The target was ribonuclease VapC from Actinomycetota.

Target sequence: MTTAAQTRPVLVDTNVASYMLVRSGEQRALWSEHLLGRVLVIAVQTRVELLALPLTNNWGERKANRLVETLEGLPVVPVDVEVQQRYVALSAWGRRTGHAIGQPAQVADRWIAATALAHDLELATQDGHFDGIPDLKRLPAV

Starting nanobody, numbered sequentially along the chain: QVQLQESGGGLVQPGGSLRLSCAASGTILSRNSLGWYRQAPGKERELVASIFPGNVTNYAESVEGRFTISRDNVKNTLYLQMNSLKPEDTAMYYCRDRNTGSWGQGTQVTVSS

The two are predicted to dock like this:
Amino acid sequence: MTTAAQTRPVLVDTNVASYMLVRSGEQRALWSEHLLGRVLVIAVQTRVELLALPLTNNWGERKANRLVETLEGLPVVPVDVEVQQRYVALSAWGRRTGHAIGQPAQVADRWIAATALAHDLELATQDGHFDGIPDLKRLPAV
Amino acid sequence: QVQLQESGGGLVQPGGSLRLSCAASGTILSRNSLGWYRQAPGKERELVASIFPGNVTNYAESVEGRFTISRDNVKNTLYLQMNSLKPEDTAMYYCRDRNTGSWGQGTQVTVSS
Repeated sequence: MTTAAQTRPVLVDTNVASYMLVRSGEQRALWSEHLLGRVLVIAVQTRVELLALPLTNNWGERKANRLVETLEGLPVVPVDVEVQQRYVALSAWGRRTGHAIGQPAQVADRWIAATALAHDLELATQDGHFDGIPDLKRLPAV
Repeated sequence: QVQLQESGGGLVQPGGSLRLSCAASGTILSRNSLGWYRQAPGKERELVASIFPGNVTNYAESVEGRFTISRDNVKNTLYLQMNSLKPEDTAMYYCRDRNTGSWGQGTQVTVSS
């Protein structure tokens, strides 16, 4: 499907979003080219992690404001009832099967995976913790 | 308290078009994550199209390019424009307010030659 109204959004995880929005250099260029023409969206978890960076790293006001302005233009997928349901299901599935996504340390990735699953979105990530999750669509890594 | 009412279903020939509406009360659709779902006989209910804040839309592959989800914030109404209909699109269609979890009662779409 190729109409402009049918460009499928891609959910980017926190690392990919950081490469594209916060960092500079080769990774930024590679991800920008890889995602060219796609509508990019982020999970609530990713938005919070990015907004925390200026505070946890004591950024200057100009740098912090630039990030906030950039994030204002980036659509955020809300935590609706279907995202919540998918999170609960992933927790149970991961614990039953021993998959990393069910581990207590993986709360952030579990929200991101749940967001992708609830909206049937491709996930752009380099993180192996998302490997093997049923029905999760992965955009190929760079 | 949240009420969703679908309308606009019916019988149509292959290649035809229908526009489904979902009128809402007790909730404000412009702020919410919303979806159209369908259930064909003997099959599970499936997400057909979704729209969330910022007017970001996503579609099932089977309907991409043929269906368009939209909303009218003044009328507090969700729409599904269905073009180039195929017999495979025959199903009961439901709207859902994903913030509240509420479902409409459904409207039947039948595509037959």

All structures and binding effects described here, however plausible, were computed rather than measured.

Round 1 tested Val56Phe in the binder's CDR2, where valine rested against target Pro9 and Pro75. Predicted binding went down with this mutation, and the starting design remained the current lead. Phenylalanine kept Pro75 but traded Pro9 for target Val41. Binder Phe52 also left target Pro78, and binder Arg98 lost its salt bridge to target Glu82, suggesting that the larger ring disturbed the wider fit.

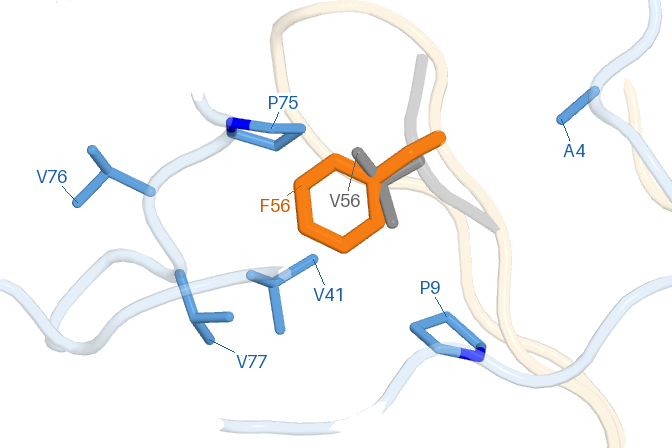
Val56Phe near target Pro9, Val41 and Pro75, with the old side chain gray, the new one orange and target residues blue. The close-ups each come from a single predicted structure, whose polar contacts are dashed; the text counts only contacts that most of the models share.

Round 2 combined Ser33Lys in CDR1 with Asn99Tyr in CDR3. Ser33 hydrogen-bonded to target Asp80, while Asn99 only grazed target Asp80 and Val81. The predicted effect on target engagement was a large reduction relative to the current lead. No reliable pose emerged. Lysine might have complemented the aspartate's charge, but either larger side chain could have caused crowding.

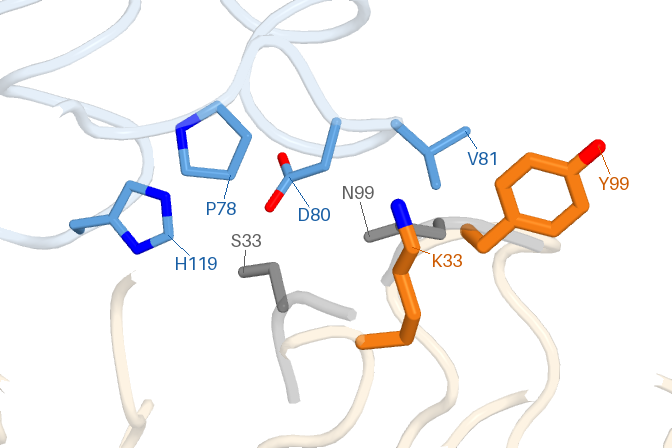
Ser33Lys and Asn99Tyr near target Pro78, Asp80, Val81 and His119.

Round 3 introduced Gly101Arg in CDR3, where glycine lay just within reach of target Val81. What this variant did to modelled binding was reduce it sharply. The complex could not be placed with confidence, so contacts offered no explanation, though a long, charged side chain may have been hard to accommodate beside that valine.

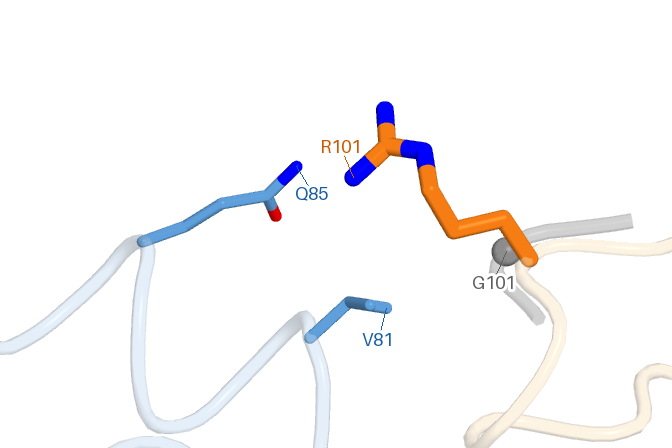
Gly101Arg beside target Val81 and Gln85.

Round 4 made two changes, Phe52Ile in CDR2 and Gly101Ser. Phe52 lay against target Val77, Pro78 and His119, and Gly101 skimmed target Val81. The predicted outcome was essentially no change, and neither mutation was kept. Isoleucine held Val77 and Pro78 but lost His119, serine settled against Val81, and binder Val56 reached target Val39. These small gains and losses may have cancelled.

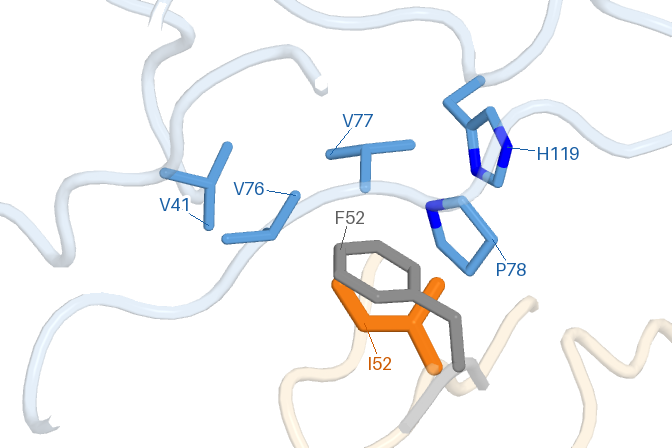
Phe52Ile among target Val77, Pro78 and His119.

Round 5 paired Val56Ile, at the contact with target Pro9 and Pro75, with Arg98Ser in CDR3. Arg98 formed salt bridges with target Asp80 and Glu82, hydrogen bonds to target His119 and the Ala118 backbone, and a backbone-to-backbone bond with target Val81. With this pair, predicted binding fell steeply. There was no dependable pose. Serine lacks arginine's reach and charge, a likely cause, although the mutations were not separated.

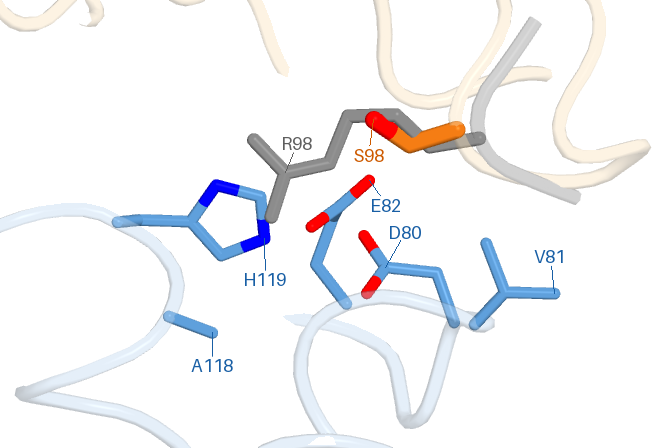
Arg98Ser with target Asp80, Val81, Glu82, Ala118 and His119.

Round 6 combined Val56Ile with Arg98Ala, altering the same proline contacts and polar network. The computed effect on engagement was again a severe reduction, with no trustworthy pose. Alanine cannot form salt bridges either, but Val56Ile could also have contributed.

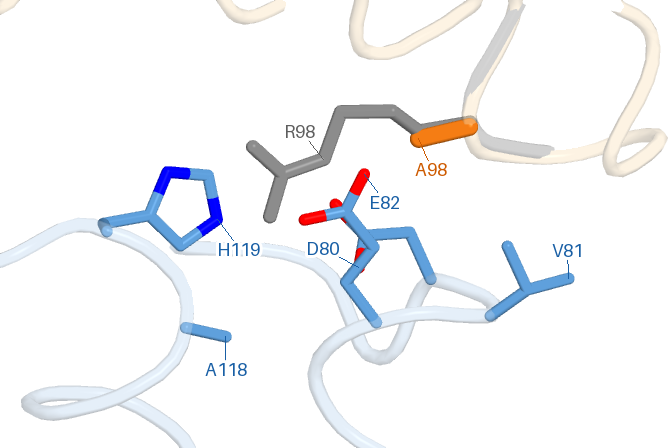
Arg98Ala laid onto the earlier design's pose, near target Asp80, Glu82 and His119.

Round 7 tested Tyr59Leu in CDR2 with Arg96Pro in CDR3. Tyr59 touched target Gln6 and bonded through its backbone to target Arg8, while Arg96 formed a salt bridge with target Glu82. Relative to the current lead, the variant reduced predicted binding. Leucine hardly reached Arg8, and proline made no stable contact. Binder Ser33 lost target Asp80, and binder Phe52 exchanged target Pro78 for Leu121. New contacts from binder Ser50 to target His119 and binder Val56 to target Val39 apparently could not offset the losses at the acidic patch.

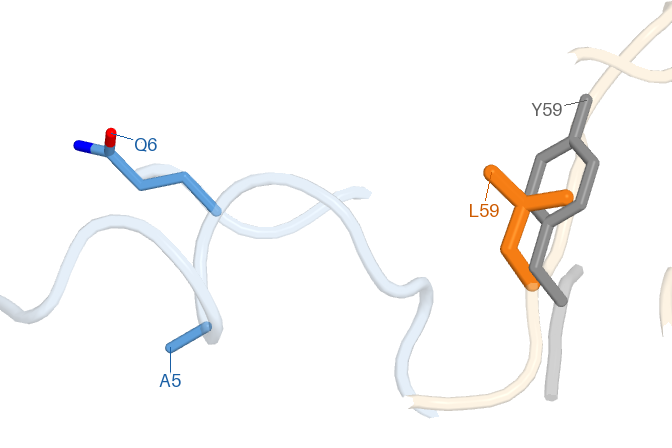
Tyr59Leu beside target Ala5 and Gln6.

Round 8 changed the binder by Ser33Trp and Tyr59Gln, replacing the serine bonded to target Asp80 and the tyrosine that met target Gln6 and Arg8. The outcome for predicted binding was a large decline. No convincing pose was found. Tryptophan may have been too bulky beside Asp80, though glutamine's part was unresolved.

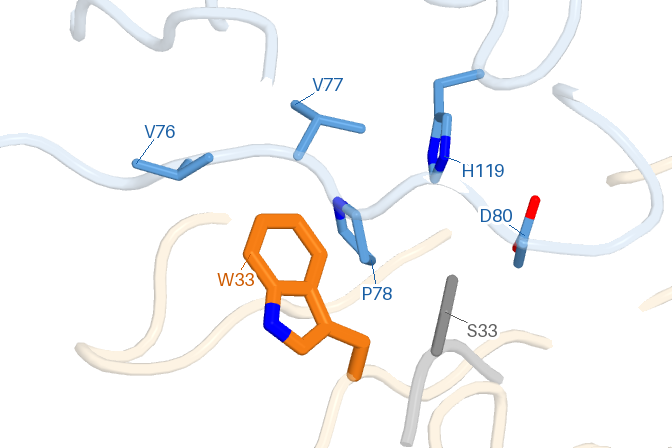
Ser33Trp near target Val77, Pro78, Asp80 and His119.

Round 9 tested Arg98Lys alone, at the arginine linking target Asp80, Val81, Glu82, Ala118 and His119. What happened to expected binding was that it went down. Lysine retained the bonds to Val81, Glu82 and His119 but lost the Asp80 salt bridge and the Ala118 bond. Binder Ser33 lost its hydrogen bond to Asp80, and binder Phe52 left target Pro78. Positive charge alone seemed insufficient, probably because arginine's branched tip can engage more partners at once.

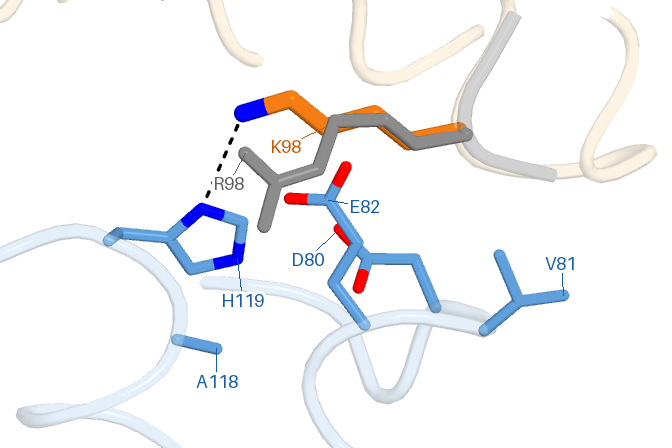
Arg98Lys with target Asp80, Glu82, Ala118 and His119.

Round 10 combined Ser33Val and Arg98Ala. Both original residues engaged target Asp80, with the arginine also holding its wider network. The modelled effect on engagement was a steep drop from the current lead. The binder's placement was uncertain, but the result fitted the earlier losses of Arg98 without establishing what valine did.

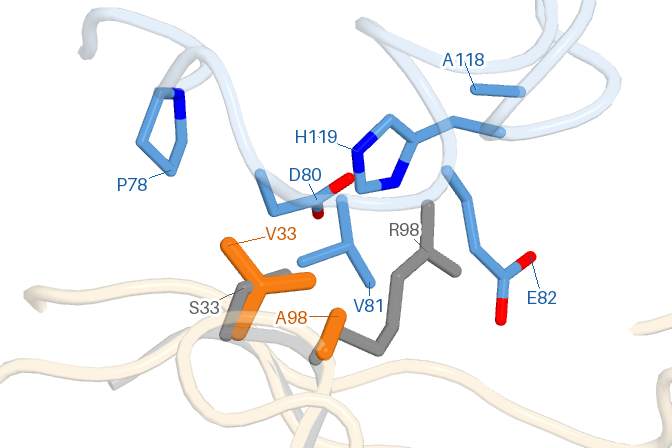
Arg98Ala and Ser33Val laid onto the earlier design's pose, near target Pro78, Asp80, Glu82 and His119.

Round 11 introduced Tyr59Thr, replacing the residue that leaned on target Gln6 and bonded to target Arg8. What this variant did to predicted binding was improve it, and it became the current lead. Threonine kept the backbone bond to Arg8 and gave up Gln6. Binder Ser50 gained a hydrogen bond to target His119, while binder Glu64 lost its salt bridge to Arg8. The smaller side chain may have let CDR2 settle more favorably, although the Ser50 bond had not been enough in round 7.

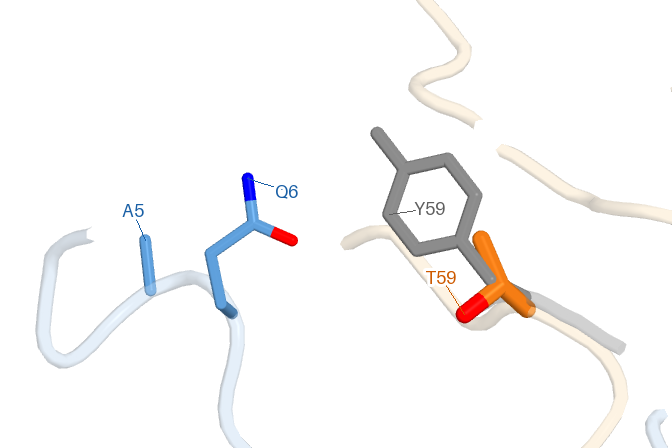
Tyr59Thr beside target Ala5 and Gln6.

Round 12 added Phe52Ile and Asn58Ser, both in CDR2, to the new lead. Phe52 contacted target Val77, Pro78 and His119. Asn58 sat against target Pro9 and Leu121 and hydrogen-bonded to target Arg8 and the His119 backbone. The outcome for computed binding was a decline. Isoleucine again lost His119, and serine made only glancing contacts. Loosening both positions around His119 may have been the cause.

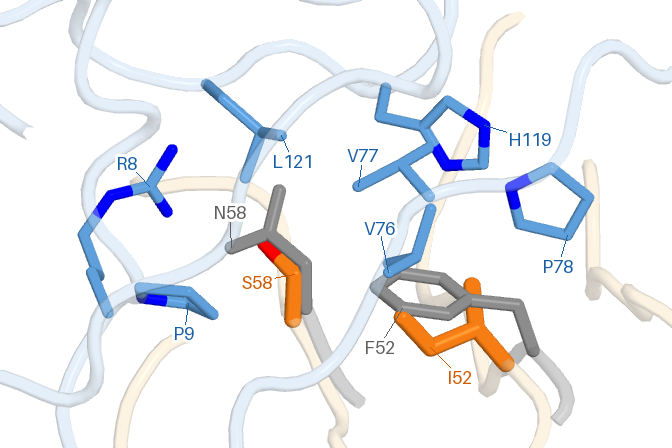
Phe52Ile and Asn58Ser among target Arg8, Pro9, Val77, Pro78, His119 and Leu121.

Round 13 tested Arg98Phe, replacing the arginine that bridged target Asp80 and Glu82 and reached Val81, Ala118 and His119. With this mutation, predicted binding went far down. The pose shifted, and phenylalanine merely lay against Asp80 and His119. Binder Ser33 lost Asp80, and binder Tyr37 lost its hydrogen bond to Glu82. Bulk without charge or side-chain hydrogen-bond donors apparently could not anchor this acidic patch.

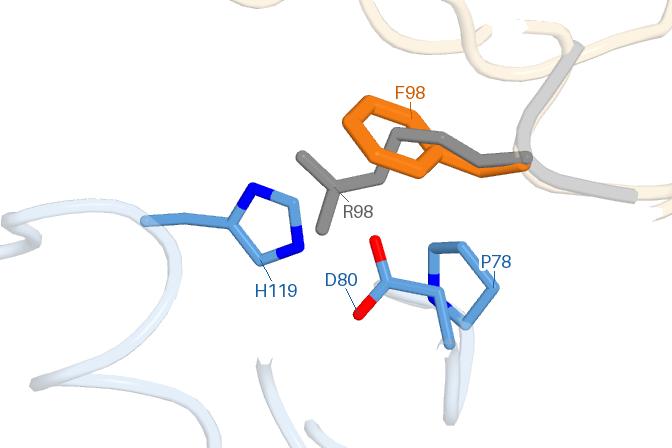
Arg98Phe near target Pro78, Asp80 and His119, with the old binder laid onto the new pose.

Round 14 paired Asn58Ser with Asn99Thr. Asn58 engaged target Arg8, Pro9, His119 and Leu121, whereas Asn99 only brushed target Asp80 and Val81. Predicted engagement was comparable to the current lead, which stayed in place. Threonine remained peripheral, binder Thr59 lost its bond to Arg8, and binder Arg98 lost its salt bridge to target Glu82. Unlike in round 12, serine bonded to the His119 backbone, which may have helped, but the contacts did not fully explain the tolerance.

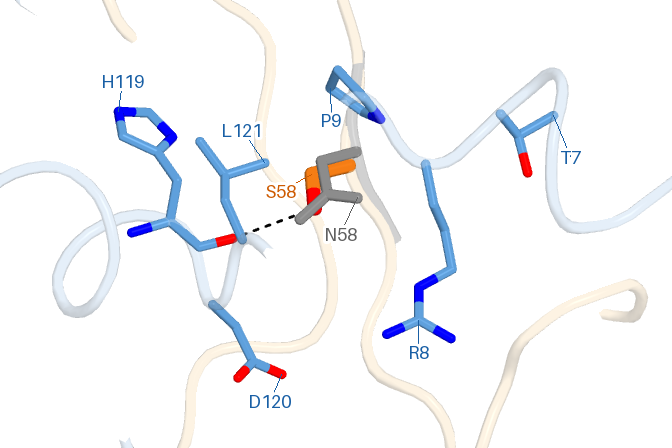
Asn58Ser among target Arg8, Pro9, His119 and Leu121.

Round 15 combined Ser33Thr and Phe52Met. Ser33 hydrogen-bonded to target Asp80, and Phe52 covered target Val77, Pro78 and His119. Relative to the current lead, the variant improved predicted binding, and both mutations were kept. Threonine touched Asp80 without the hydrogen bond, while methionine held Val77 and His119 but released Pro78. Flexible methionine or threonine's extra methyl may have fitted more snugly, but the contacts showed no clear gain and neither mutation was tested alone.

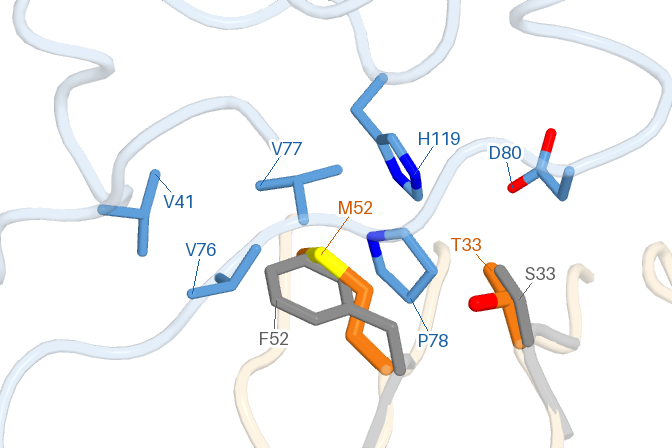
Phe52Met and Ser33Thr near target Val77, Pro78, Asp80 and His119.

The best design overall carried Ser33Thr, Phe52Met and Tyr59Thr. It was predicted to bind better than the starting nanobody, with moderate confidence in the modelled interface.

Final sequence: QVQLQESGGGLVQPGGSLRLSCAASGTILSRNTLGWYRQAPGKERELVASIMPGNVTNTAESVEGRFTISRDNVKNTLYLQMNSLKPEDTAMYYCRDRNTGSWGQGTQVTVSS

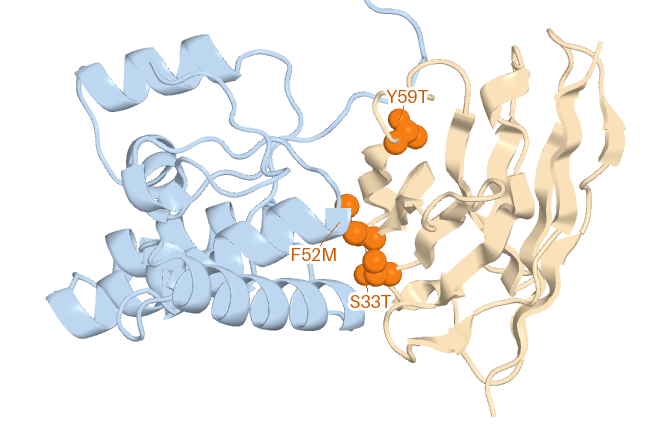
The whole final complex, with the target pale blue, the binder pale orange and side chains that differ from the start as orange spheres.

Taken together, the predictions favored a binder that met target Asp80 and Glu82 with positive charge and hydrogen-bond donors. Binder Arg98 was central, supported at Glu82 by Arg96 and framework Tyr37. Every variant lacking Arg98 fared worse, even with lysine in its place. Around target Val77 and His119, the predictions favored a hydrophobic residue at binder position 52 that reached both, such as methionine, alongside hydrogen bonds to His119 from binder Ser50 and Asn58.

Elsewhere on the binder, they favored modest side chains: serine or threonine at 33, valine at 56 against the target's prolines, and threonine at 59 with its backbone bonded to target Arg8. They argued against phenylalanine at 56 and arginine at 101 and, less certainly because these came in pairs, against large residues at 33 or 99 and proline at 96.